Designing a minibinder for a DUF1653 domain-containing protein

This site on a DUF1653 domain-containing protein from Gammaproteobacteria poses a mixed chemical problem. Its strands and loops present aromatic rings, aliphatic side chains, both kinds of charge and exposed backbone. A binder must cover the greasy patches without burying polar groups that lack partners.

Target sequence: MSNSPERDNSLERDNSPERTNSPEPDIARGYYQHYKGAYYQVIDLARHSETEEWLVIYRPLYGDSGLWARPATMFAENVTIAGEELARFAFIGSQPPA

Starting minibinder, 79 residues: SSEEEEDRRVRREMRRYMREVVRDVKRMAERAARRGRSAAASRLEQVRSAARWAARSLPSVRGKPWMEELLREAERMVS

Every structure here is computed, and each verdict on binding comes from assessing those models, without any measurement.

At the start, binder helix 1 runs past target Y35, K36 and Y62. Helix 2 sets W53 among target Q33, Y35, G37, I81 and L86, and the following loop reaches target A82 and E84. Mutations always refer to the binder. Each candidate is compared with its parent, the best design so far, which stays in place unless beaten.

1. Q: Predict the consequence of A41L/Q46F for target engagement. A: Probably weaker engagement. In helix 2, position 41 makes no lasting contact with either side chain. Q46 rests against target Y62, whereas phenylalanine only grazes Y62 and A38, and binder W53 loses target I81. The ring may fit poorly, though the two mutations are not separated.

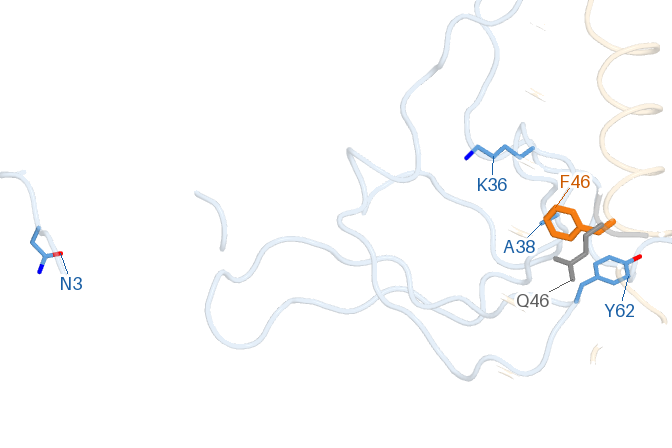
Q46F near target K36, A38 and Y62, with the old side chain gray, the new one orange and target residues blue. Here and below, any dashes link polar atoms that lie close in one sampled model; only those that persist from model to model count as bonds in the text.

2. Q: Is the E20M/L58I/P59K variant a poorer binder than the parent? A: No, it is predicted to be equivalent. In helix 1, M20 trades a salt bridge with target K36 for nonpolar contact with Y35 and K36. In the loop, I58 keeps target I81 and E84 but exchanges A82 for L86, while the backbones of K59 and S60 hydrogen-bond to target E84. Gains and losses may cancel.

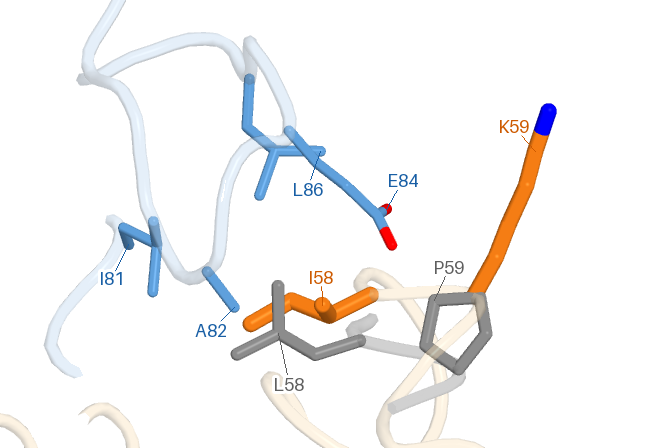
L58I and P59K beside target I81, A82, E84 and L86.

3. Q: Hypothetically, would V61S make binding worse or better? A: Much worse, by prediction. Loop residue V61 only brushes target A82, and with serine the model finds no reliable bound arrangement. So faint a contact cannot explain this; perhaps valine supports the binder's own loop.

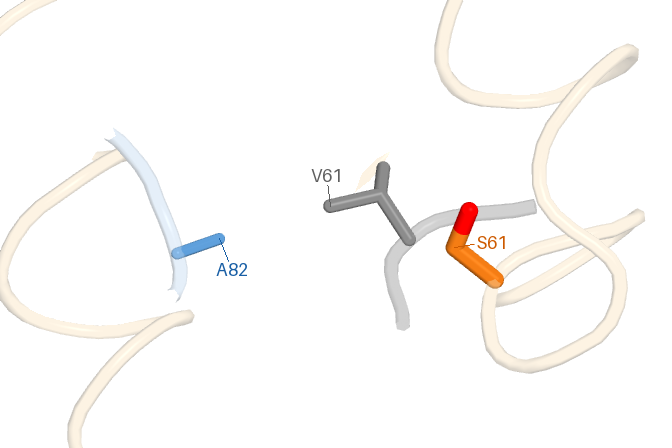
V61S near target A82, overlaid on the parent's pose.

4. Q: What does R31L/R37F/A40L do to target engagement? A: It probably weakens it greatly. In the parent, helix 1 residue R31 lies against target W68, loop residue R37 forms a salt bridge with target D64, and A40 has no regular partner. The variant cannot be placed with confidence. Hydrophobic replacements may suit this polar edge badly, but no single mutation can be blamed.

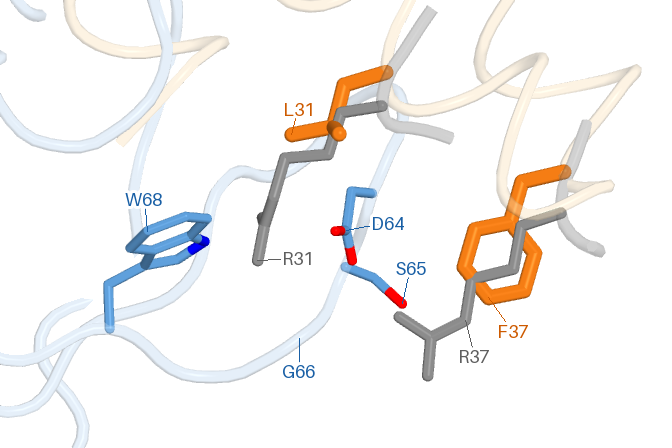
R37F and R31L near target D64, S65, G66 and W68, overlaid on the parent's pose.

5. Q: Does A40G give a poorer binder than the parent? A: Yes, a poorer one in the model. Glycine at this previously unengaged loop position skims target G63. Meanwhile, binder M28 loses target Y62, and binder S49 loses its hydrogen bond to the target G37 backbone. In this parent, a more flexible loop may let both helices shift.

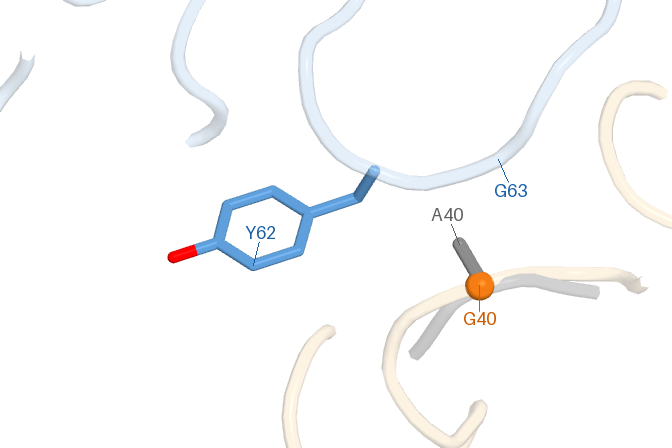
A40G beside target Y62 and G63.

6. Q: Would M28D/Q46F be expected to worsen or improve binding? A: Worsen it. In helix 1, D28 keeps methionine's contact with target Y62, adds a hydrogen bond to it and reaches S65. F46 lies against target A38 as well as Y62. However, binder S49 loses its bond to target G37, and binder W53 loses target I81. The new contacts apparently fail to compensate.

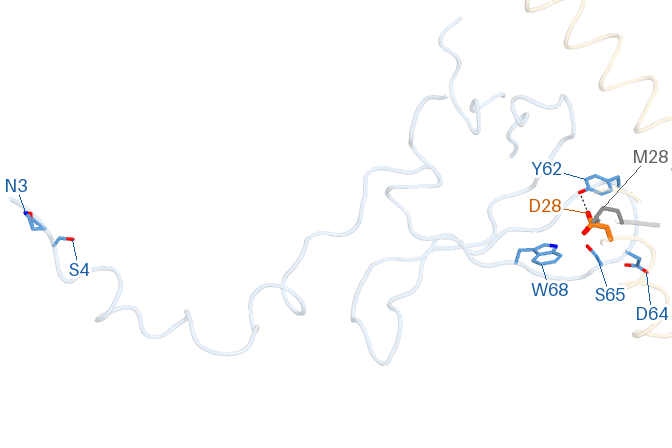
M28D near target Y62, D64, S65 and W68.

7. Q: Predict how E20D/R31D/R35K affects engagement. A: Probably no change. Along helix 1, the shorter D20 gives up the salt bridge to target K36, D31 loses target W68, and K35 loses arginine's faint contact with target D64. Binder Y17 gains target I81. The lost contacts seem dispensable here, perhaps because binder D24 still pairs with K36.

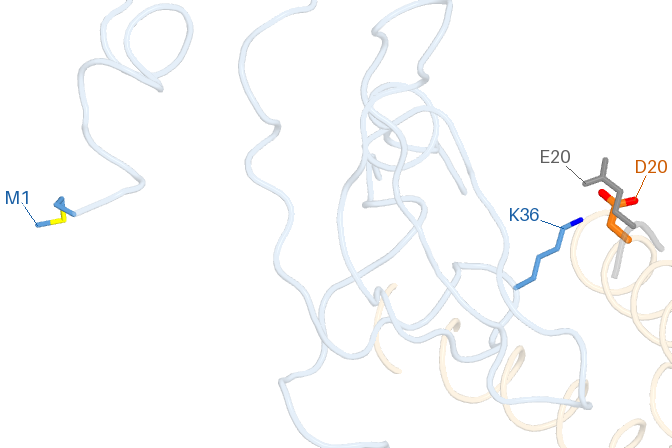
E20D with target M1 and K36.

8. Q: Is M67F a poorer binder than the parent? A: No, it is predicted to be better, and becomes the parent. Neither side chain at this helix 3 position contacts the target consistently, and the only interface change is that binder W53 leaves target G37. Contacts do not explain the gain; phenylalanine may firm up the binder's core.

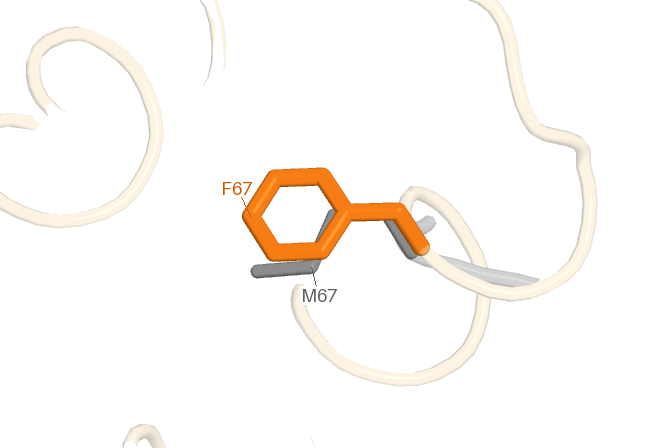
M67F, with no target residue close enough to draw.

9. Q: Hypothetically, is binding worse or better with S49A? A: Worse, in the model. Removing this helix 2 hydroxyl removes the hydrogen bond to the target G37 backbone, leaving only a glancing contact. Binder R56 also loses its bond to target Q33, and a new one from binder S60 to the target A82 backbone seems insufficient. A small polar group appears well suited to G37's exposed backbone.

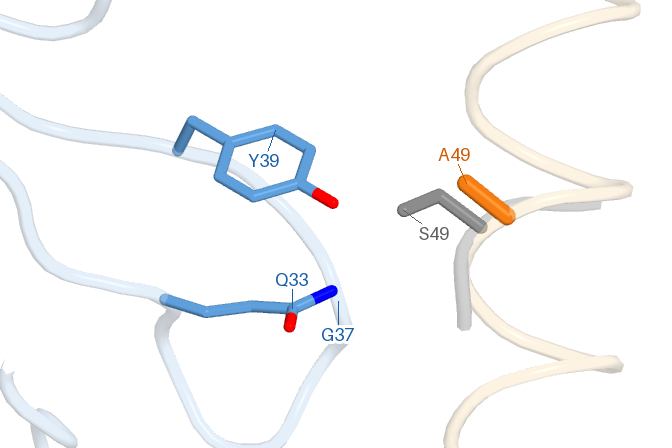
S49A beside target Q33, G37 and Y39.

10. Q: What is the consequence of M28D alone for engagement? A: Probably no change. Methionine leans on target Y62, while aspartate finds no lasting partner and the other contacts persist. This helix 1 contact seems to contribute little.

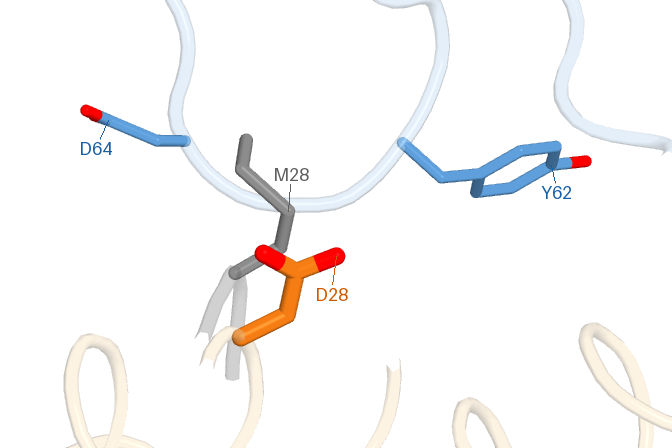
M28D near target Y62 and D64.

11. Q: On the parent carrying F67, does M28D/Q46F make a poorer binder? A: Yes, a far poorer one by prediction. D28 hardly reaches target Y62, and F46 leaves Y62 for A38. The hydrogen bonds from binder S49 to target G37 and binder R56 to target Q33 disappear. Since M28D alone is neutral, Q46F is implicated, at least in this pairing; its bulk may displace helix 2.

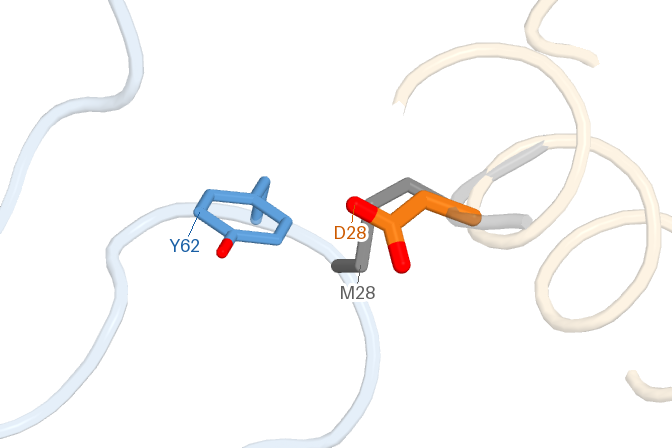
M28D near target Y62, with the parent overlaid on the new pose.

12. Q: Would S49L/A50Y make modelled binding worse or better? A: Worse. In helix 2, L49 replaces the hydrogen bond to target G37 with nonpolar contact to G37 and Y39, while Y50 touches target K36 as alanine does. Binder Y17 loses both K36 and its bond to the target Y35 backbone, and binder R56 loses target Q33. The larger side chains plausibly crowd out these polar interactions.

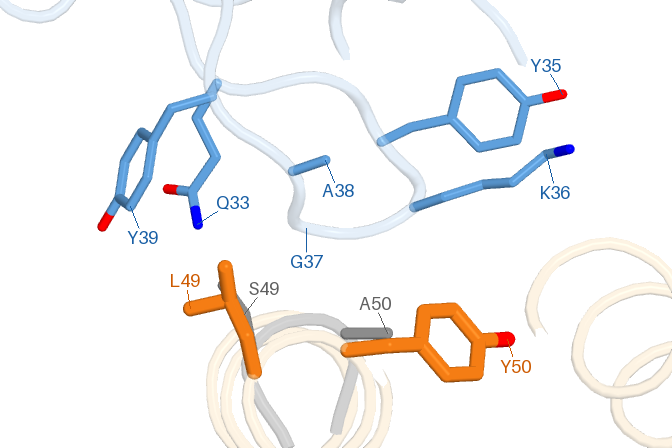
S49L and A50Y facing target Q33, Y35, K36, G37, A38 and Y39.

13. Q: Predict the effect of M28F on engagement. A: Probably none. Phenylalanine keeps target Y62 and adds G63, while binder R31 loses target W68 and binder Q46 loses Y62. With methionine, aspartate and phenylalanine all comparable, position 28 looks permissive.

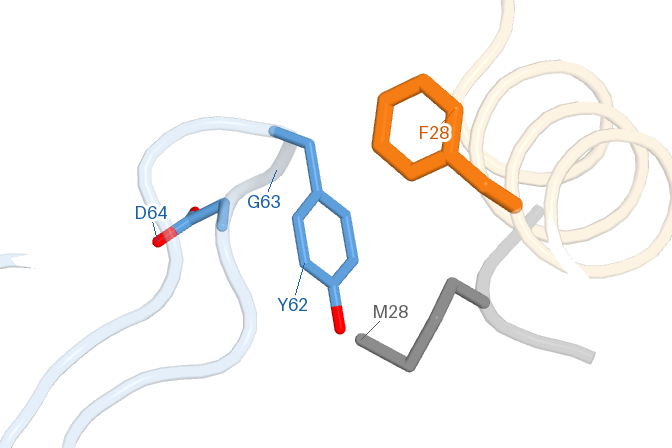
M28F beside target Y62, G63 and D64.

14. Q: Is the A39L/S60A/L71V variant poorer than the parent? A: No, it is a better predicted binder, and all three mutations carry forward. Loop residue L39 reaches target G63, which alanine does not. Position 60 still just brushes target A82, and position 71 in helix 3 remains outside the interface. Leucine covering the target loop is a plausible benefit, but its share is not isolated.

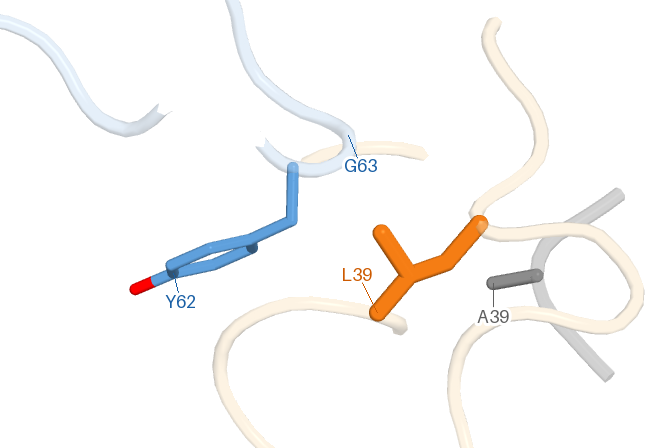
A39L beside target Y62 and G63.

15. Q: Hypothetically, would A40G/S57N worsen or improve binding? A: Improve it, by prediction, so this becomes the parent. Position 40 has no stable target contact before or after, and N57 at the end of helix 2 grazes target E84 and L86 just as serine does. The contacts leave the gain unexplained. A40G alone hurts in candidate 5, so either N57 outweighs it or the altered parent changes its effect.

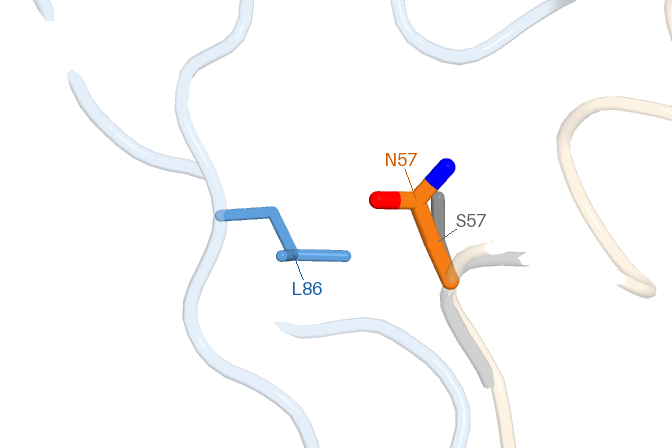
S57N near target L86.

16. Q: What does M14I/A50R/A60K mean for engagement? A: Probably much weaker engagement. Helix 1 position 14 stays marginal to target I81 and A82, and loop position 60 stays marginal to A82, now also skimming G83. R50 presses against target G37 and A38, where alanine only brushes K36 and G37. Binder S49 loses its G37 bond, and binder W53 abandons target I81 and L86, gaining G37 and a bond to the Y35 backbone. Arginine may wedge helix 2 out of place, though it is not tested alone.

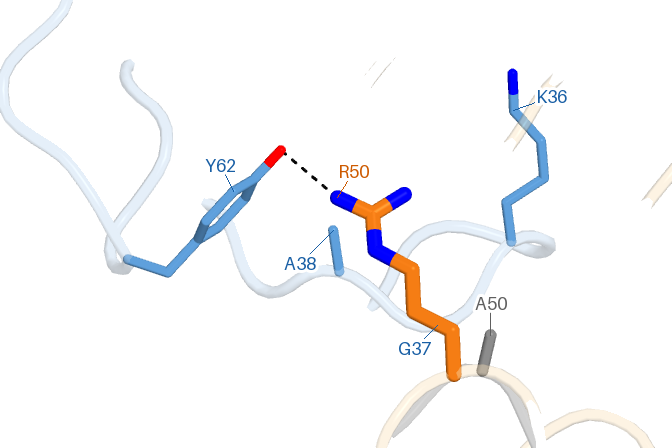
A50R near target K36, G37, A38 and Y62.

The best design is candidate 15, carrying A39L/A40G/S57N/S60A/M67F/L71V. It has a confidently modelled interface and is predicted to bind far better than the start.

Final sequence: SSEEEEDRRVRREMRRYMREVVRDVKRMAERAARRGRSLGASRLEQVRSAARWAARNLPAVRGKPWFEELVREAERMVS

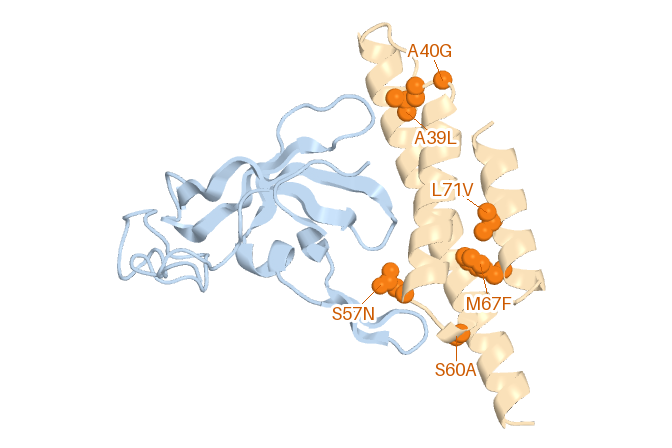
The final complex, with the target pale blue, the binder pale orange and side chains that differ from the start as orange spheres.

For this target, the predictions favor a large aromatic at binder position 53, against target Y35, I81 and L86, with an aliphatic residue at 58 beside I81. They favor a small hydrogen-bonding side chain at 49: every modelled complex that loses its bond to target G37 fares worse. Binder E13 and Y17 hydrogen-bond to the backbones of target A82 and Y35, and binder D24 and R35 pair with target K36 and D64, although none of these four is changed alone. Binder Q46 and L39 cover target Y62, while positions 20 and 28 tolerate variety.

At or beyond the interface's edge, the predictions favor keeping V61 and F67. They disfavor phenylalanine at 46, combinations that put bulk at 49 or 50, and making 31, 37 and 40 bulky and hydrophobic together. Added contacts are not expected to pay when they dislodge S49 or W53.